The target is the tyrosine-protein phosphatase domain of CDC14 from Candida albicans.

Target sequence: DFNVISKDFIAFASPQQSKRGGLNEPFQKVLEYFVENNVQLVVRLNSHLYDAKEFTKRNIKHIDMIFDDGTCPTLEYVQKFIGAAECIINKGGKIAVHCKAGLGRTGCLIGAHLIYTHGFTANECIAYMRMIRPGMVVGPQQHWLYLHHDDFRSWRHT

Starting minibinder: SIEEKYLKEFKRLMKKPNSQEEAIKLINEILDSGNYSMSLLLKFLVIIDGSDNGSEDEKKSMAKIILKELKEMI

Predicted starting complex, target first:
Amino acid sequence: DFNVISKDFIAFASPQQSKRGGLNEPFQKVLEYFVENNVQLVVRLNSHLYDAKEFTKRNIKHIDMIFDDGTCPTLEYVQKFIGAAECIINKGGKIAVHCKAGLGRTGCLIGAHLIYTHGFTANECIAYMRMIRPGMVVGPQQHWLYLHHDDFRSWRHT
Amino acid sequence: SIEEKYLKEFKRLMKKPNSQEEAIKLINEILDSGNYSMSLLLKFLVIIDGSDNGSEDEKKSMAKIILKELKEMI
Repeated sequence: DFNVISKDFIAFASPQQSKRGGLNEPFQKVLEYFVENNVQLVVRLNSHLYDAKEFTKRNIKHIDMIFDDGTCPTLEYVQKFIGAAECIINKGGKIAVHCKAGLGRTGCLIGAHLIYTHGFTANECIAYMRMIRPGMVVGPQQHWLYLHHDDFRSWRHT
Repeated sequence: SIEEKYLKEFKRLMKKPNSQEEAIKLINEILDSGNYSMSLLLKFLVIIDGSDNGSEDEKKSMAKIILKELKEMI
């Protein structure tokens, strides 16, 4: 369960791994696709449902940027995400981002980066993401994007 | 500007019932012309998303055409 959002980003739902470390078919598909498609970084926004070594042993970097379900990230958190993403983008790689469902928290960070990179309005960003992956940006996160889109746009000049 | 004219015409079509074929024709004419910005295409998506006219399948059809091009640009 994943969607390619842009040349730079994939949004996906958290993989799940058995307590014994087994890979189910959805997780195997994600790993195969990411290896074949130059995904160089996975950003995990939720509590652990799988071992990050499944990505790192396949030479895909993995970072945790965990924050509460249904909440909005701090602006400092967004800046950290953008910095990490820009490193990968400059190398020609893709970034895959997930929370539990790959919708709310994931939409906040990918959305912020789209605004930062392309200067989209919040409306444009949300419409674009939702047309690709229905349900992206949940509840108060929509207002959060409106509230902060000028911040993200202004960062383009620094 | 030509994009302002396109935007006004698309808004008009999306408010008109049973105008999906005309709206798709306009989208394709714009894309065939090569005379469009990323901003114009995003504004079309916003209009489609906010429209009360047309079924979800009709909206998806229009969006698919635009998204194919946008994913190349973004």

All structures and binding effects here are computed rather than measured, so they may be mistaken.

## Design 1: L45E+K71R

In the starting binder, L45 on helix 3 rests against target Y128, and K71 on helix 4 against target I132. With L45E+K71R the modelled interaction gets weaker, so the start remains the template, the best design so far. No reliable pose emerges. Putting a charge against an aromatic ring is a plausible cost, but the two edits are not separated.

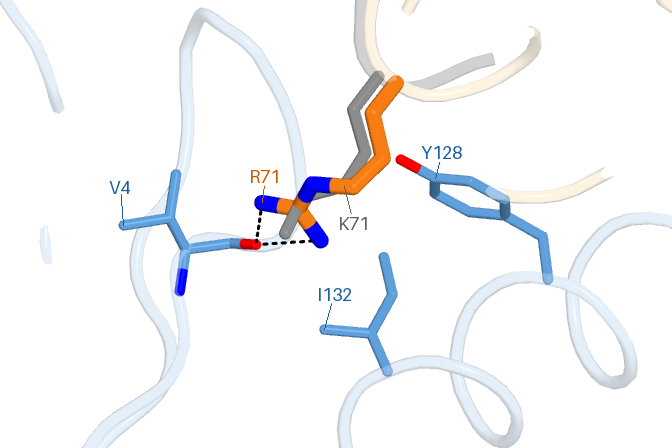
K71R near target V4, Y128 and I132, with the old side chain gray, the new one orange and target residues blue. Here and below, any dashes link polar atoms that lie close in one sampled model; the discussion ignores those that don't recur across predictions.

## Design 2: I74V

I74V shortens the binder's last residue, which touches target H118, F120 and Y128. The result is a better predicted binder and becomes the template. Valine keeps those contacts, and binder K71 gains a hydrogen bond to the backbone of target V4. The smaller side chain may let this end of the binder settle more comfortably.

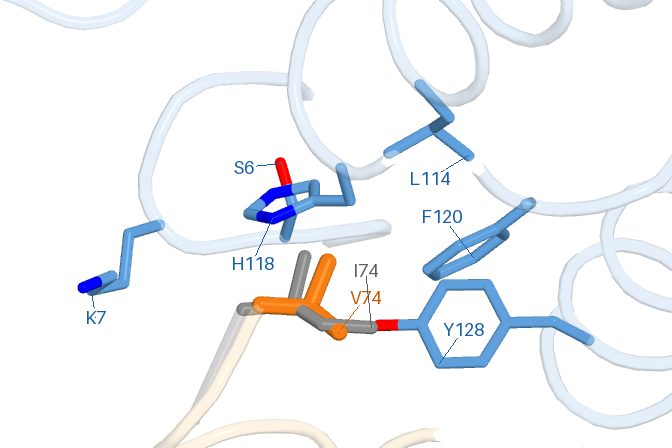
I74V with target S6, K7, L114, H118, F120 and Y128.

## Design 3: K71L

K71L replaces the lysine that contacts target I132 and hydrogen-bonds to target V4. The modelled interaction gets stronger, and the edit is kept. Leucine gives up the hydrogen bond and only brushes target V4, I5, S6, K7, Y128 and I132. This partly hydrophobic patch perhaps suits an uncharged side chain better.

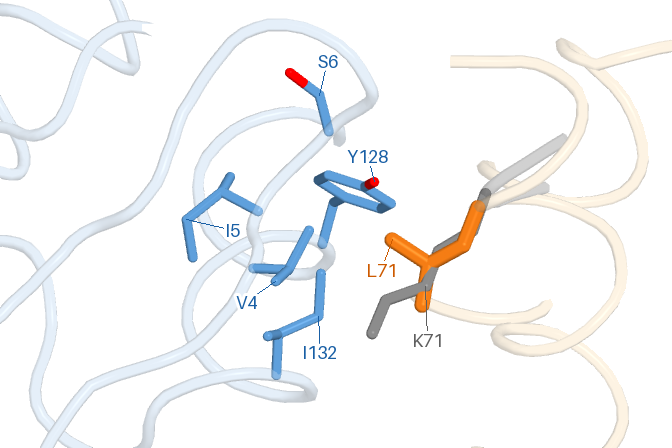
K71L with target V4, I5, S6, Y128 and I132.

## Design 4: L45K+L70I

Binder L45 and L70, on helices 3 and 4, both lean on target Y128. L45K+L70I is a far poorer predicted binder and is dropped. It cannot be placed confidently on the target. Both charges at position 45 have now accompanied losses, suggesting a need for a hydrophobic residue, though isoleucine's different branching could also hurt.

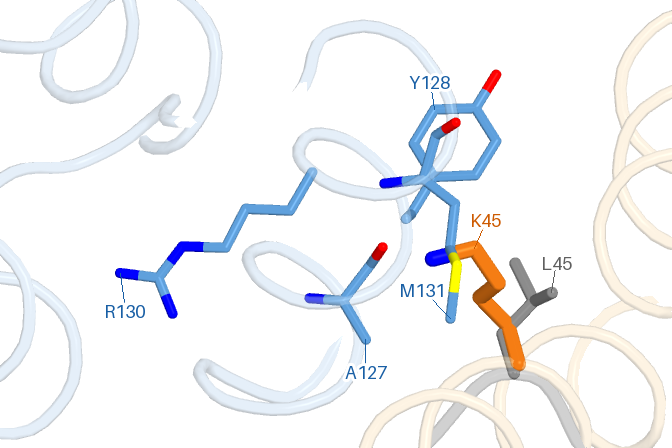
L45K laid onto the template's pose, with target A127, Y128, R130 and M131.

## Design 5: M38R+L70V

M38R+L70V changes a helix 3 methionine lying against target H118 and F120, and a leucine touching target Y128. The modelled interaction weakens, so the template stands. Binder R38 keeps its neighbours and hydrogen-bonds to the side chain and backbone of target H118, while V70 still reaches target Y128. However, binder V74 loses a backbone hydrogen bond it makes to H118 in the template, which may offset the gains.

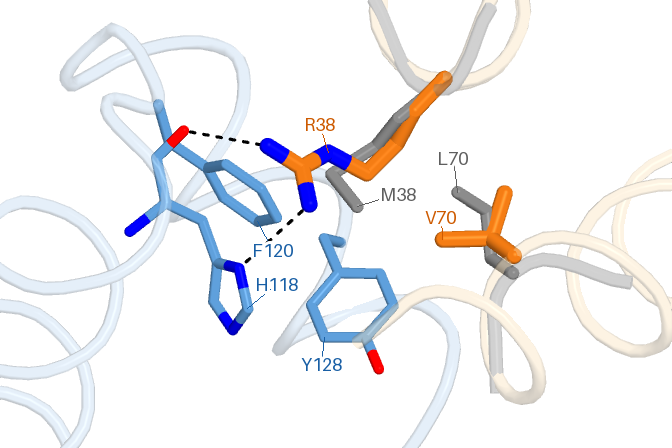
M38R+L70V with target H118, F120 and Y128.

## Design 6: L71I+V74L

Binder L71 grazes the target around V4 and I132, while V74 contacts target H118, F120 and Y128. L71I+V74L makes the modelled interaction much weaker and is discarded. There is no dependable pose to inspect. Since both edits preserve hydrophobicity, shape is the likely problem.

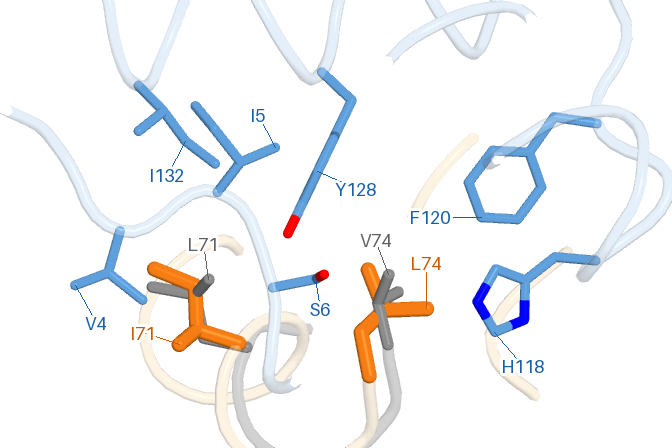
L71I+V74L with target V4, I5, S6, H118, F120, Y128 and I132.

## Design 7: D52R+K60Q

D52R+K60Q alters a loop residue and a helix 4 residue, neither in steady contact with the target. This is a better predicted binder, and both edits carry forward. R52 still has no steady partner, and Q60 just grazes target M131. The backbone of binder V74 now hydrogen-bonds to the backbone of target K7 in place of its bond to H118. The local contacts do not explain the gain.

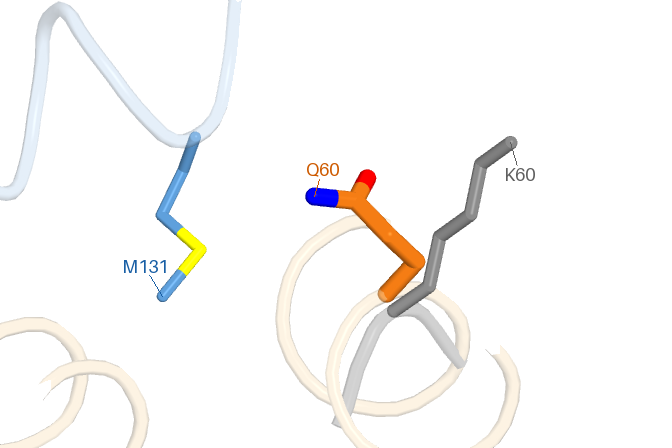
K60Q beside target M131.

## Design 8: N53Y

N53Y puts an aromatic ring at a binder loop position with no lasting target contact. Predicted binding is about the same, and the template is unchanged. Tyrosine finds no partner either, probably because it lies too far away.

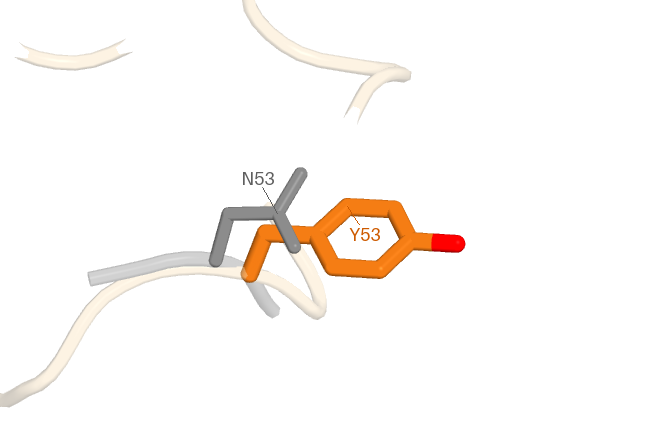
N53Y, with no target residue close enough to draw.

## Design 9: L42Y+L45V

On binder helix 3, L42 sits against target F120, E124 and Y128, and L45 also meets Y128. L42Y+L45V gives a much poorer predicted binder and is set aside. Its placement is uncertain. Tyrosine may crowd the site, or valine, shorter and less suited to a helix, may undermine the packing.

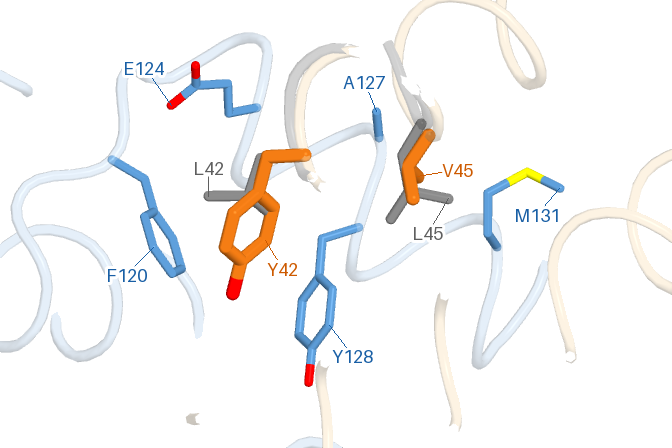
L42Y+L45V with target F120, E124, A127, Y128 and M131.

## Design 10: D49E+I65V

D49E+I65V lengthens a helix 3 aspartate touching target A127 and M131, and trims a helix 4 residue with no steady target contact. The modelled interaction strengthens, making this the template. E49 keeps those contacts and adds a salt bridge to target R130, although binder I48 loses touch with target M131. Glutamate's extra reach is a likely explanation, but I65V may contribute.

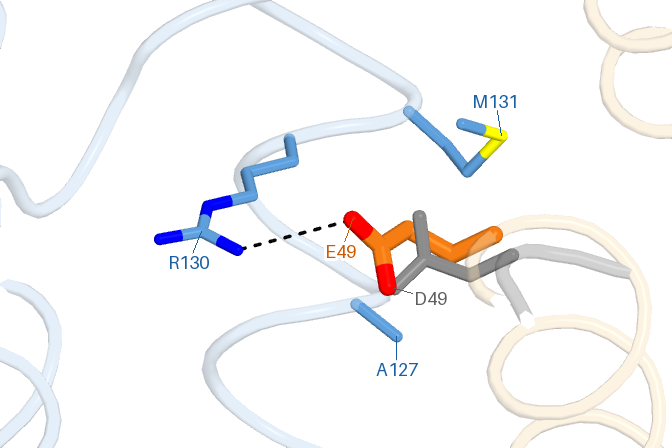
D49E with target A127, R130 and M131.

## Design 11: M38R

M38R alone replaces a methionine that, in this template, touches target F120. The modelled interaction hardly changes, so methionine stays. Arginine contacts target F120 and H118 and again hydrogen-bonds to the latter. The cost of taking its charged group out of water may cancel the benefit.

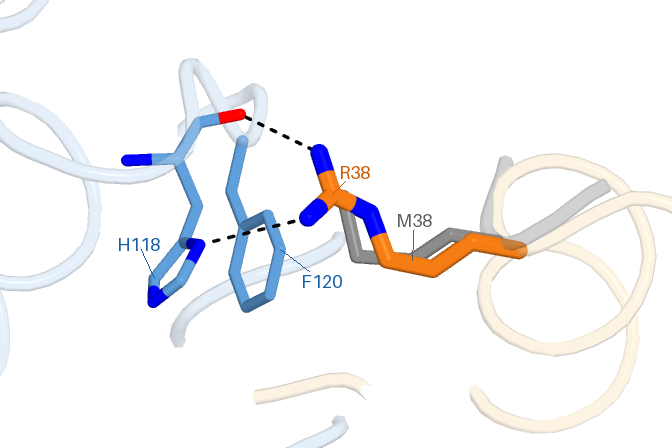
M38R with target H118 and F120.

## Design 12: M38R+E72K

M38R+E72K combines that edit beside target F120 with a charge reversal on helix 4, where E72 lightly touches target K7. It is a comparable predicted binder and is not adopted. R38 repeats its bonds to target H118, and the backbone of K72 hydrogen-bonds to target K7. Extra hydrogen bonds apparently need not bring a net gain.

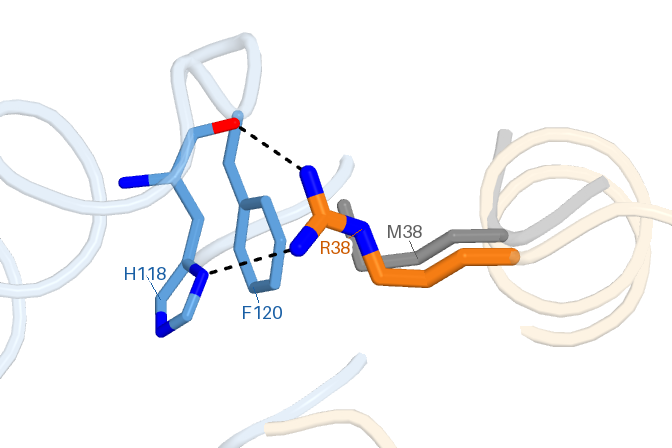
M38R beside target H118 and F120.

## Design 13: L70V

L70V shortens one of the binder leucines on target Y128. Predicted binding holds about level, and the template keeps leucine. V70 still touches Y128, while binder V74 leaves that ring and picks up target S6, so a small adjustment may absorb the change. M38R and L70V are each neutral here, which suggests the loss in design 5 depends on their combination or on the older template.

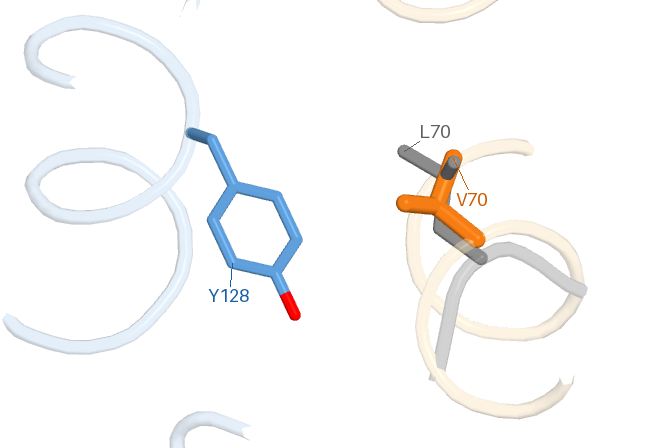
L70V against target Y128.

## Design 14: E29K+E72K

Binder E29 on helix 2 has no steady target contact, and E72 only skims target K7. With E29K+E72K the modelled interaction gets stronger, and both edits join the template. K29 remains without a partner, while the K72 backbone bonds to target K7. That bond also appears in design 12 without a gain, so the contacts leave this unexplained. The shift in overall charge might matter.

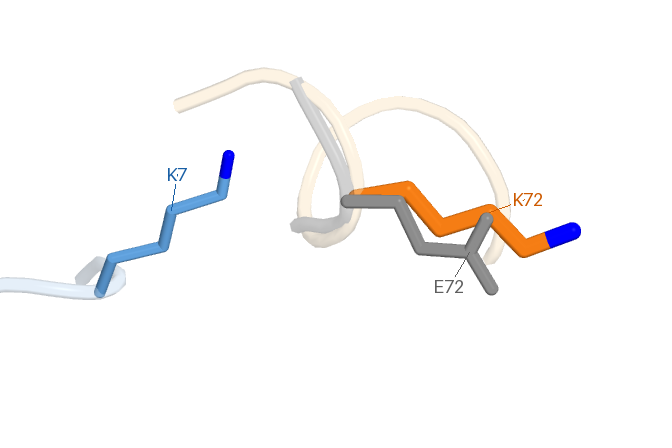
E72K beside target K7.

## Design 15: P17A+M38R

P17A+M38R replaces a loop proline lacking stable target contact and the methionine now touching target H118 and F120. The modelled interaction is essentially unchanged, and neither edit is kept. A17 makes no steady contact, and R38 bonds to target H118 but no longer touches F120. Arginine again seems to offer no advantage.

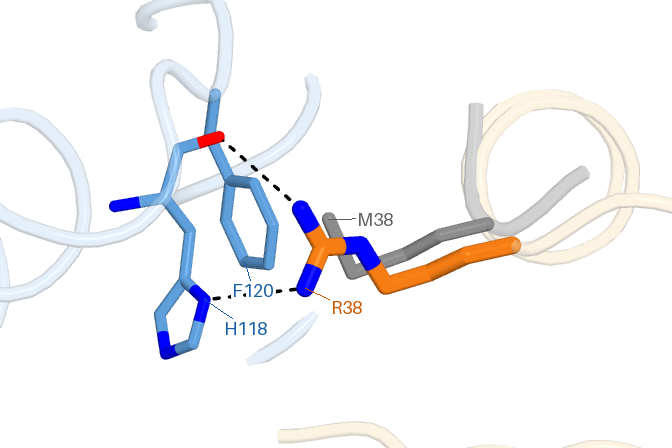
M38R near target H118 and F120.

## Design 16: L70W

L70W swaps the leucine against target Y128 for a much bulkier residue. It is a far poorer predicted binder, so leucine stays. Tryptophan reaches target F120 as well as Y128, and binder L45 gains target M131. But binder M38 loses target F120, binder K43 loses its salt bridge to target E124, and binder K72 loses its bond to target K7. The large ring probably pushes the surrounding interface out of position.

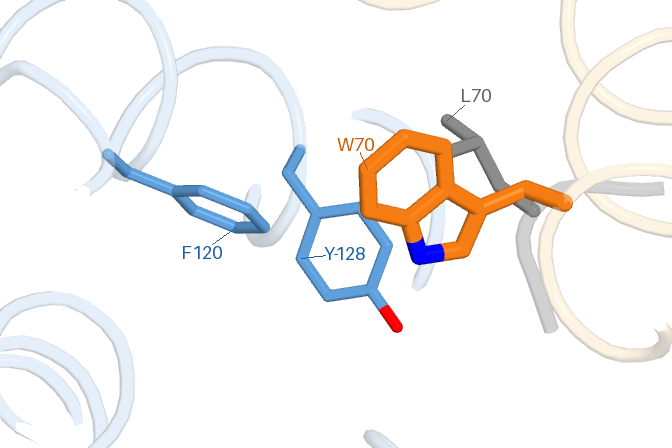
L70W with target F120 and Y128.

## Design 17: E49Y

E49Y removes the glutamate that touches target A127 and M131 and pairs with target R130. Predicted binding is similar, and glutamate is retained. Tyrosine lies against all of these and hydrogen-bonds to R130, which may compensate for the lost salt bridge.

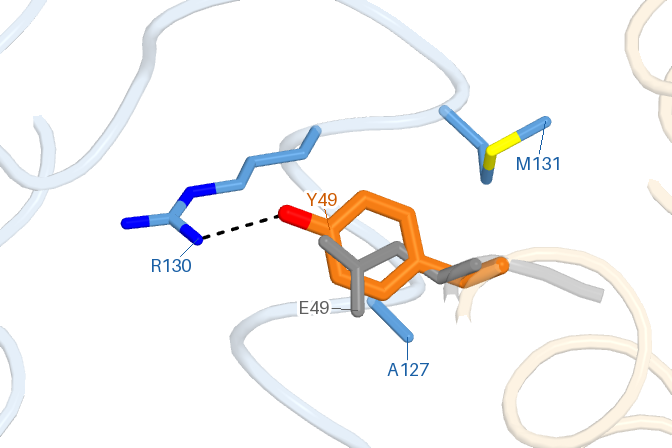
E49Y with target A127, R130 and M131.

## What the predictions favor

The best overall is design 14, a far better predicted binder than the start, with a confidently modelled interface. It carries E29K+D49E+D52R+K60Q+I65V+K71L+E72K+I74V.

Final sequence: SIEEKYLKEFKRLMKKPNSQEEAIKLINKILDSGNYSMSLLLKFLVIIEGSRNGSEDEKQSMAKVILKELLKMV

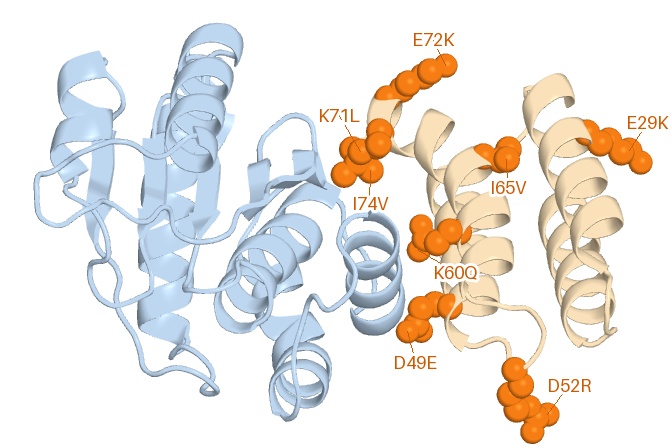
The final complex, with the target pale blue, the binder pale orange and side chains that differ from the start as orange spheres.

The predictions favor a hydrophobic face on binder helices 3 and 4, with leucines 42, 45, 67 and 70 gathered around target Y128. Binder M38 covers target H118 and F120, V46 meets target N123 and E124, and A63 and L67 cover target M131. Alongside these, binder K43 pairs with target E124, and position 49 suits a side chain long enough to bond with target R130, either glutamate or tyrosine.

At the binder's C-terminus, single edits support leucine over lysine at 71 and valine over isoleucine at 74, and the final model has backbone hydrogen bonds from positions 72 and 74 to target K7. Arginine at 38 adds hydrogen bonds without improving predicted binding. The clearest thing to avoid is tryptophan's bulk at 70. Paired edits also argue, less directly, against a charge at 45 and against reshaping the hydrophobic pairs at 42 and 45 or at 71 and 74.